Side-chain changes in a minibinder against a Planctomycetota phosphoribosyl transferase

The binder covered a mostly helical surface of phosphoribosyl transferase/MT0597 from Planctomycetota, where exposed hydrophobic side chains lay beside polar and charged ones. Two helices of the 63-residue binder faced this patch. Every structure here, and every reported gain, loss or lack of change, was computed rather than measured.

Target sequence: MNHHEITTVHRIGPKRLRAVLAVPESAVGLVIFAHGSDSSCVSPRNEHIASRLNQDGIATLLFDFLTGAESSERENSFKPPLLADRLMEVIAWTQQQNALNGLPVGLFGSGTGMAAVIVAAANQPIPLRAIVGRGGRTDLVSRWLEQVTVPTLFIVGELDHSLLIANQIAAHTVKGESRFQVINGASHLFSEAGKLSEVAEIAAEWFVTHLDATAPTSVPPG

Starting binder: SSSEEEEEIKEELEILLLVLKFLSKQFPKPKKNNPKPSSYIIKLLIMLIEALIALIKKIEKMQ

This is the structural model for those sequences.
């Protein structure tokens, strides 16, 4: 665990959405995590990946898409334009924070959170540098895929058969650099031994590459 | 069969339906003189068949 990051809690936007921000001492980028259905800003899976990114000097922001009342209506978690509006509010908020403004920004989306990431990337005026999806519900947002020019990595578990197809289509359809990565032996949640750590490593490599695109140095594999 | 497994099957079917709708828009384009489907489309069709087989096996295990 990198002991250099400072963790703070925030309430963002008019809905005062809960958020957890971790900023390494010499942050070189920011990744905002868009959680999936039945998840939140305290997702253990997203925290695992965020902790790995913090070790590379990447600040991380985990936030709730929905208030408690809104999340009690399960169908709200399957409305990508609503979720994308909340994500865009969060992105805008980060640009107002002195600790964060000027950092290159990437997005990590899981499940329905990736659907929100795709809609936001298609419509967002601030240039995003990188996107990673983990088991993303890209099927929900096919009409926005051709508008995504941000470099995007699509990670799907081998056993997640329907999303394998959806994400293969998404990787072929976006208009920027794209990569499709299958994790052998992994299901939708990557709960099998070592599989979430594989996701974290591959995501970290993608973000280091694309958040530091203007720097001449490369980060050697550990 | 459990209600959790039934919800998973329903979600997988919904995903496959949206995939099929996407694929159906890729085929009805008879204006080109190259009627051969691309290797990409063939790959997607194979993956769809594999996903359907996996789903059938899930349903058989519930019985």
């Amino acid at each position: 665990m990198n002991h250099h990051e400072i963790t703070t809690v925030h309430r963002i936007g008019p809905k005062r959405l809960r958020a957890v921000l971790a900023v390494p001492e010499s942050a070189v980028g920011l990744v905002i995590f868009a959680h999936g259905s039945d998840s939140s800003c305290v997702s253990p899976r997203n925290e695992h990946i965020a902790s790995r990114l913090n070790q590379d000097g990447i600040a991380t922001l985990l936030f709730d898409f929905l208030t408690g009342a809104e999340s009690s209506e399960r169908e709200n978690s399957f409305k990508p334009p609503l979720l994308a509006d909340r994500l865009m509010e969060v992105i805008a908020w980060t640009q107002q924070q002195n600790a964060l403004n000027g950092l290159p920004v990437g997005l990590f989306g899981s499940g329905t959170g990736m659907a929100a990431v795709i809609v936001a990337a298609a419509n967002q005026p601030i240039p995003l540098r990188a996107i990673v999806g983990r088991g993303g519900r890209t099927d929900l947002v096919s009409r926005w895929l051709e508008q995504v020019t941000v470099p995007t990595l699509f990670i799907v578990g081998e056993l997640d058969h329907s999303l394998l197809i959806a994400n293969q289509i998404a990787a072929h359809t976006v208009k920027g650099e794209s990569r499709f990565q299958v994790i052998n032996g992994a299901s939708h949640l990557f709960s099998e031994a070592g599989k979430l750590s594989e996701v974290a490593e591959i995501a970290a490599e993608w973000f280091v590459t694309h958040l530091d695109a203007t720097a001449p140095t490369s980060v050697p594999p550990g | 069969s459990s209600s959790e497994e039934e919800e998973e099957i329903k979600e997988e079917l919904e995903i496959l339906l949206l995939v099929l709708k996407f694929l159906s828009k890729q085929f009805p384009k008879p204006k080109k003189n190259n009627p051969k489907p691309s290797s990409y489309i063939i790959k997607l069709l194979i993956m769809l068949i594999e996903a359907l087989i996996a789903l059938i096996k899930k349903i058989e295990k519930m019985q």

Each step mutated the baseline, the best design up to that point, and was compared with it. Residues numbered 63 or below belong to the binder, and all higher numbers to the target.

Step 1. Ile15His and Val19Thr changed helix 1, where Ile15 touched the target's Arg137, Asp139, Ser162 and Leu163, and Val19 touched Ile165 and Ala166. The modelled interaction got weaker, and the pair was dropped. The variant could not be placed reliably. Histidine may have fitted poorly, or threonine's hydroxyl may have been unwelcome against nonpolar neighbours.

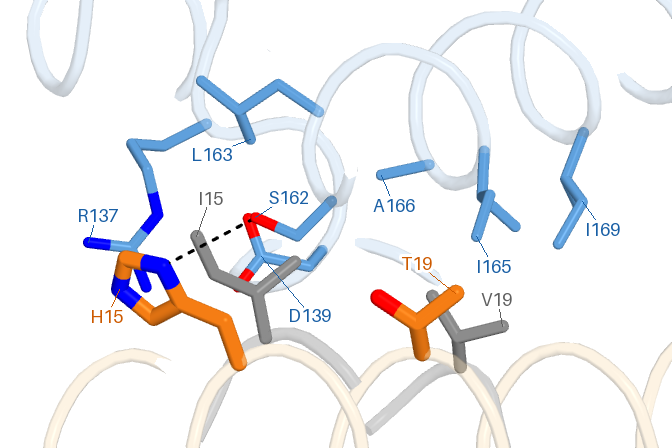
Ile15His and Val19Thr near Arg137, Asp139, Ser162 and Ile165, with old side chains gray, new ones orange and target residues blue. These views use one predicted model apiece and draw its polar contacts as dashes; the description keeps to bonds found in a majority of the models.

Step 2. Ile15Val trimmed one carbon from the side chain lying against Arg137, Asp139, Ser162 and Leu163. Predicted binding was about the same, so the baseline stayed. Valine reached the same neighbours, suggesting that the extra carbon contributed little.

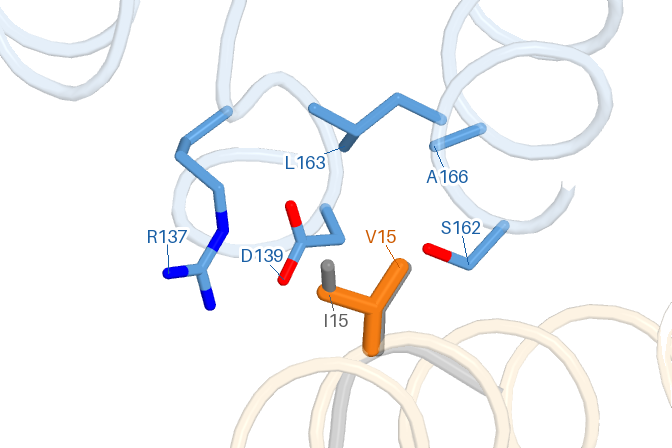
Ile15Val beside Arg137, Asp139, Ser162 and Leu163.

Step 3. Glu11Tyr, Leu16Ala and Tyr40Trp replaced a salt bridge partner of Arg137, a leucine against Ser162, and a helix 2 ring against His172. The result was a predicted loss, and none was kept. With no dependable binding geometry, the effects of lost charge, lost packing and added bulk could not be separated.

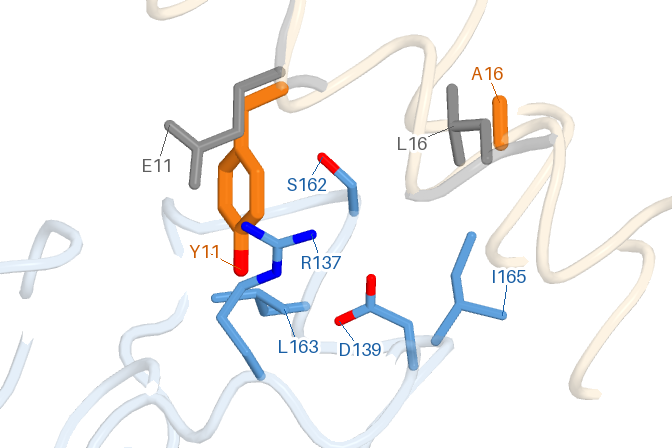
Glu11Tyr and Leu16Ala overlaid on the baseline's pose, near Arg137 and Ser162.

Step 4. Ile15Thr came with Leu44Met. Ile15 sat among Arg137, Asp139, Ser162 and Leu163, while Leu44 lay against Gln168 and Ile169. The pair was predicted to stabilize the complex and became the baseline. Thr15 hydrogen-bonded to Arg137 and Asp139, Met44 kept leucine's partners, and Glu11 now paired with Arg74 and touched Phe78. Threonine has valine's shape plus a hydroxyl, which plausibly suited this polar spot, though methionine may have contributed too.

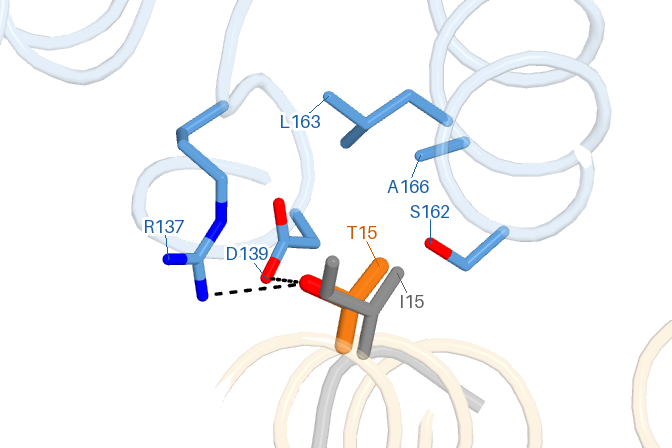
Ile15Thr with Arg137, Asp139 and Ser162.

Step 5. Glu11Thr and Glu12Val removed two acids, the first engaging Arg74 and Phe78, the second only grazing Ser162. By the model, the variant was far less likely to bind, and it was discarded. Its position on the target was uncertain. Losing the salt bridge may have mattered, as may putting adjacent beta-branched residues into a helix.

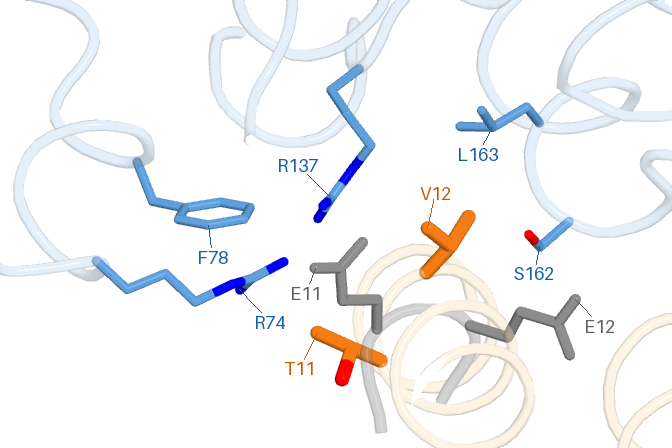
Glu11Thr and Glu12Val overlaid on the baseline's pose, near Arg74, Phe78 and Ser162.

Step 6. Leu23Asp and Ala51Met altered residues resting on Ile169 and His161, respectively. A large predicted loss ruled the pair out. No trustworthy complex emerged. A carboxylate against hydrophobic Ile169 was the more obvious suspect, since burying charge is costly, but it was not tested alone.

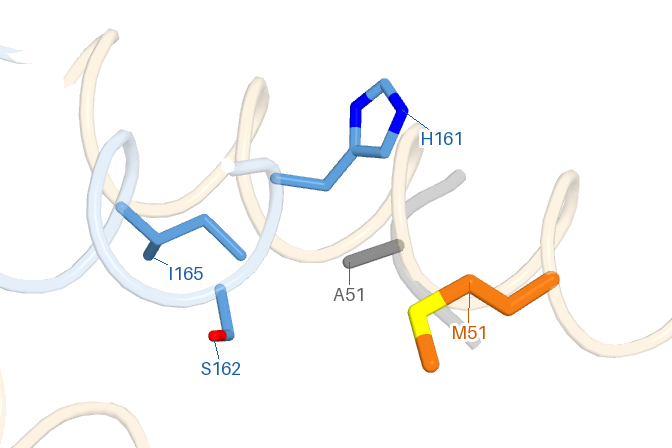
Ala51Met overlaid on the baseline's pose, near His161, Ser162 and Ile165.

Step 7. Glu11Met, Met47Val and Ala54Phe were tried together. Glu11 engaged Arg74 and Phe78, Met47 touched Leu164 and Ile165, and Ala54 touched His161. The modelled interaction became much weaker, leaving the baseline in place. The model found no convincing arrangement, and the neutralized acid, shorter valine or bulky phenylalanine could each have been responsible.

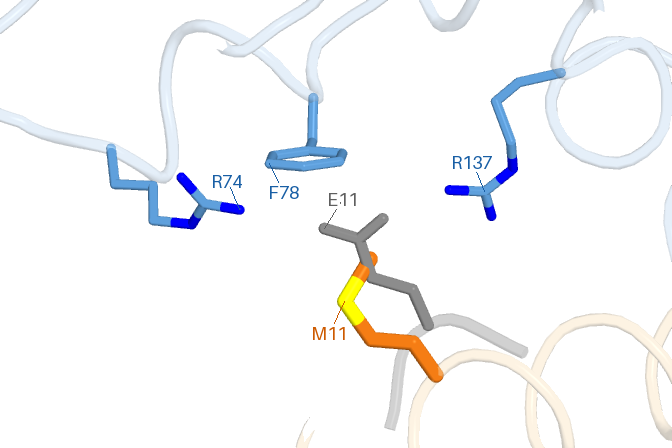
Glu11Met with Arg74, Phe78 and Arg137.

Step 8. Ala51Gln lengthened the small helix 2 residue next to His161. This was superior by the score and was carried forward. Gln51 still touched His161, while Glu12 gained a hydrogen bond to Ser162 and Phe22 reached Thr173. Glu11 lost Arg74 and Phe78, and Val19 lost Ile165. The binder seemed to have shifted slightly, and the contacts at 51 alone did not explain the predicted gain.

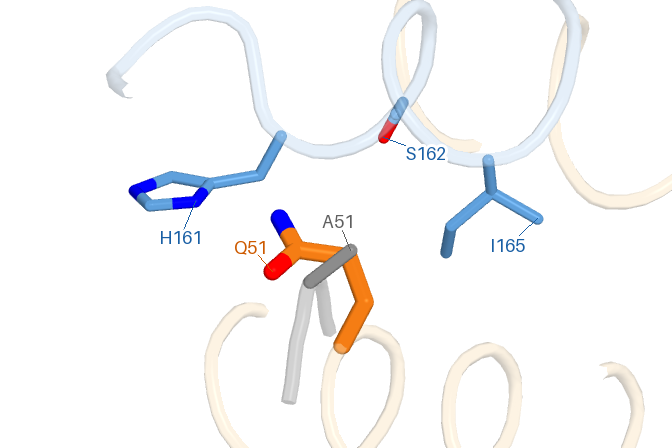
Ala51Gln beside His161, Ser162 and Ile165.

Step 9. Met47Lys and Gln51Leu changed residues touching Ile165 and His161, respectively. The variant was inferior by the score and was set aside. Lys47 kept Ile165 and hydrogen-bonded to Gln168, and Leu51 touched both His161 and Ile165, but Glu12 lost its hydrogen bond to Ser162. Placing a charge beside Ile165 may have cost more than the new contacts returned.

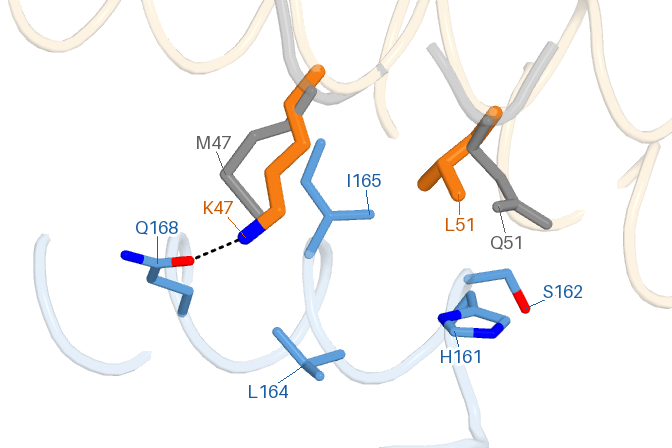
Met47Lys and Gln51Leu near His161, Ile165 and Gln168.

Step 10. Met44Trp put a double ring where methionine lay against Gln168 and Ile169. It was predicted to destabilize the complex severely and was rejected. The binder no longer had a well-defined placement, probably because the rigid indole could not fit a space that accommodated leucine and methionine.

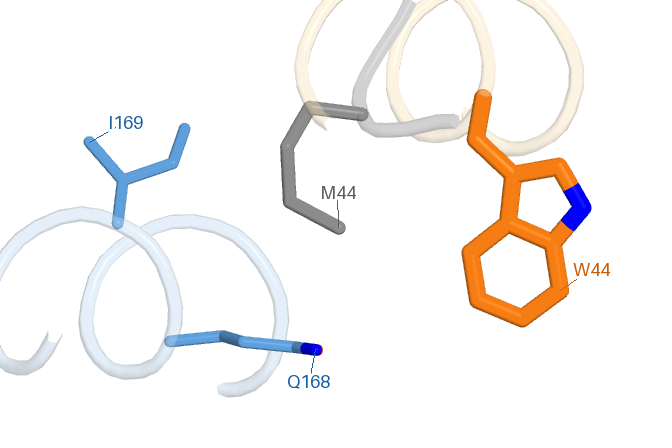
Met44Trp overlaid on the baseline's pose, with Gln168 and Ile169.

Step 11. Thr15Ser, Val19Ala and Gln51Ile were combined. Thr15 hydrogen-bonded to Asp139 and touched Ser162, Val19 touched Ala166, and Gln51 touched His161. The predicted loss was large, so the baseline stood. The docking was too uncertain to interpret, though shrinking two residues on the same face of helix 1 could have left it underpacked.

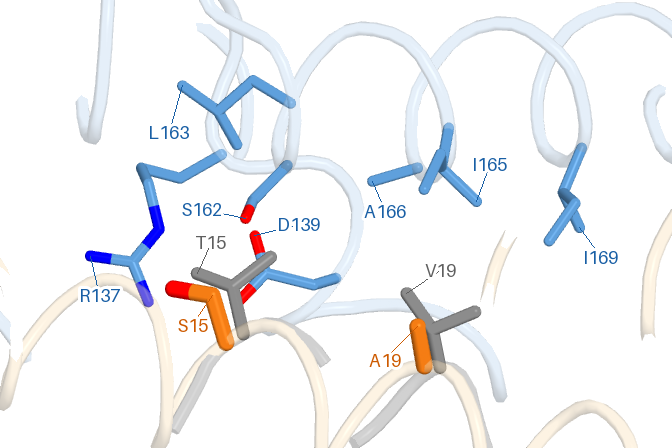
Thr15Ser and Val19Ala overlaid on the baseline's pose, near Asp139, Ser162 and Ala166.

Step 12. Glu12Gln, Leu18Asn and Tyr40Phe involved both helices. Glu12 hydrogen-bonded to Ser162, Leu18 touched Asp139 and Leu140, and Tyr40 lay on His172 while hydrogen-bonding to the Gln168 backbone. The modelled interaction got stronger, and all three entered the baseline. Gln12 still touched Ser162, Asn18 hydrogen-bonded to Asp139, and Phe40 contacted Gln168, Ile169 and His172. Gln51 reached Ile165, while Thr15 lost its hydrogen bond to Asp139 and Phe22 left Thr173. An amide facing the acid and a more broadly packed ring were both plausible benefits, but neither was isolated.

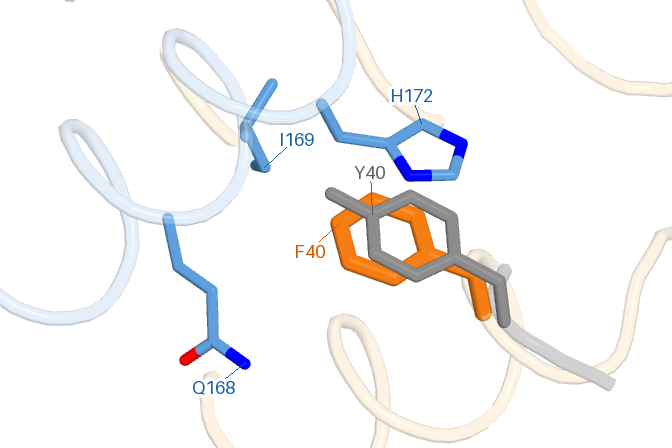
Tyr40Phe with Gln168, Ile169 and His172.

Step 13. Glu5Gln, Ile9Thr and Leu16Met changed helix 1, and of the old residues only Leu16 had a steady target contact, with Ser162. The model rated binding less likely, and the set was dropped. Met16 kept Ser162, positions 5 and 9 remained unengaged, Leu48 gained Ile165, and Gln12 lost Ser162. These small shifts offered no clear explanation.

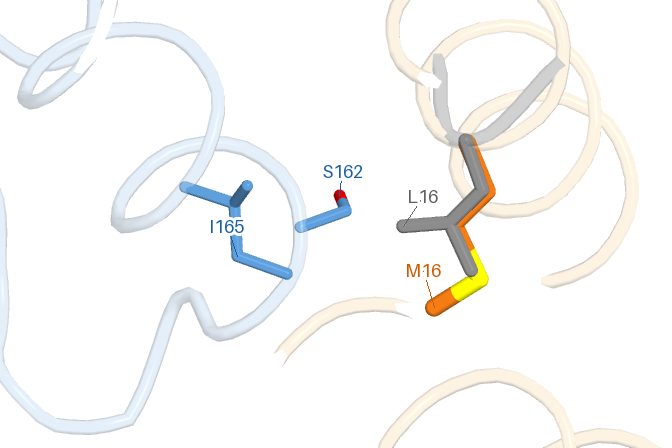
Leu16Met near Ser162 and Ile165.

Step 14. Glu6Ile and Lys21Glu, at positions without lasting target contacts, accompanied Gln51Leu, where glutamine touched His161 and Ile165. Predicted binding hardly moved, and the baseline was retained. Leu51 kept both partners and added Ser162, while the other two stayed unengaged. Leucine thus seemed tolerable here, which pointed tentatively to Lys47 as the problem in step 9.

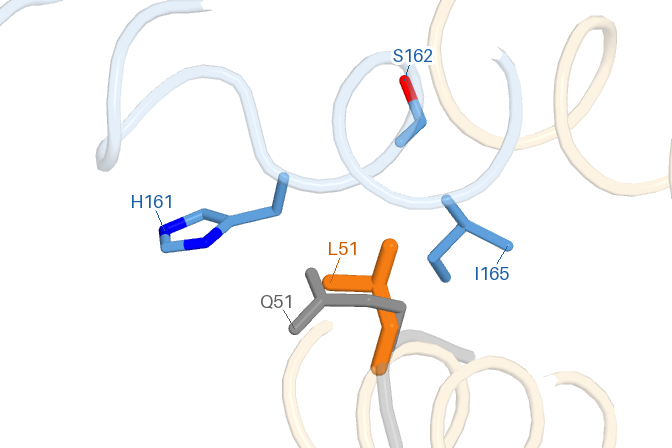
Gln51Leu with His161, Ser162 and Ile165.

Step 15. Phe22Tyr, Phe40Met and Met44Ile changed three residues around Ile169. Phe22 also touched Ser142, Phe40 touched Gln168 and His172, and Met44 touched Gln168. The variant was far inferior by the score and was not kept. Tyr22 held the same partners, but Met40 retained only His172 and Ile44 only Ile169. Leu23 lost Ile169 and Gln51 lost Ile165. Thinner packing over this helix probably outweighed a new Val19 contact with Ile169 and a Gln51 hydrogen bond to Ser162.

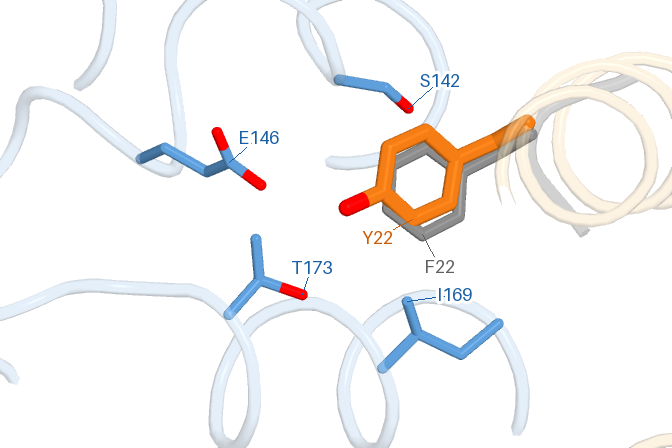
Phe22Tyr among Ser142, Glu146, Ile169 and Thr173.

Step 16. Gln26Lys and Lys61Ala replaced residues with no persistent target contact. There was no appreciable predicted gain or loss, so neither was adopted. Lys26 formed a salt bridge with Glu146, and Ala61 remained unengaged. An ion pair at the rim may add little because water competes for both charges.

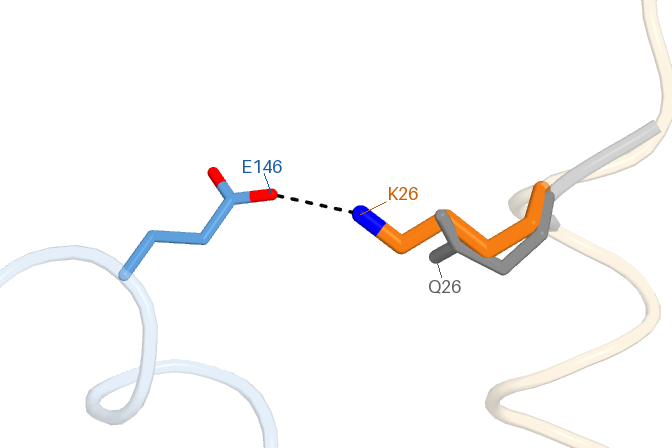
Gln26Lys with Glu146.

The best design overall came from step 12 and carried Glu12Gln, Ile15Thr, Leu18Asn, Tyr40Phe, Leu44Met and Ala51Gln. It was far superior to the start by the score, with a confidently predicted interface.

Final binder: SSSEEEEEIKEQLETLLNVLKFLSKQFPKPKKNNPKPSSFIIKMLIMLIEQLIALIKKIEKMQ

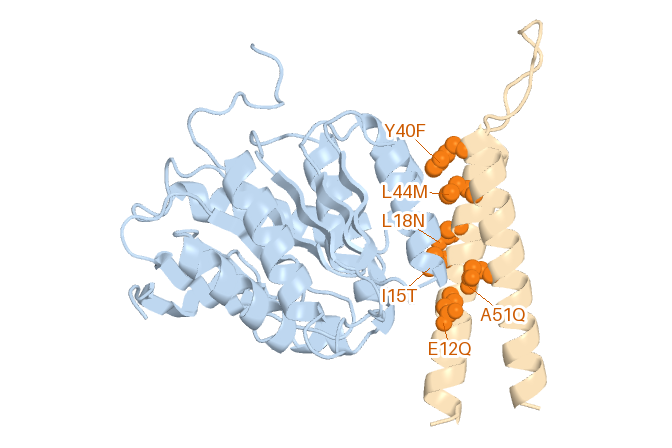
The final complex, with the target pale blue, the binder pale orange and side chains differing from the start as orange spheres.

The predictions favored hydrophobic cover over the target's Ile165, Ala166, Gln168, Ile169 and His172. In the final model, binder Val19 and Met47 met Ile165, while Phe22, Leu23, Phe40 and Met44 surrounded Ile169, with the ring at 40 extending to His172. At the polar end, they favored small hydrogen-bonding side chains, with Thr15 bonding to Arg137 and Asn18 to Asp139, although both arrived with other mutations. Gln12 and Leu16 rested on Ser162. Beside His161, glutamine at 51 was preferred to alanine, and leucine appeared comparable to glutamine.

The clearest thing to avoid was tryptophan at 44. Combined mutations also argued, less firmly, against charges at 23 or 47, shrinking 15 and 19 together, and giving up the aromatic ring at 40. Every variant that replaced Glu11, which finally paired with Arg74, was a predicted loss, though it was never changed alone. An added hydrogen bond or salt bridge did not by itself guarantee a predicted gain.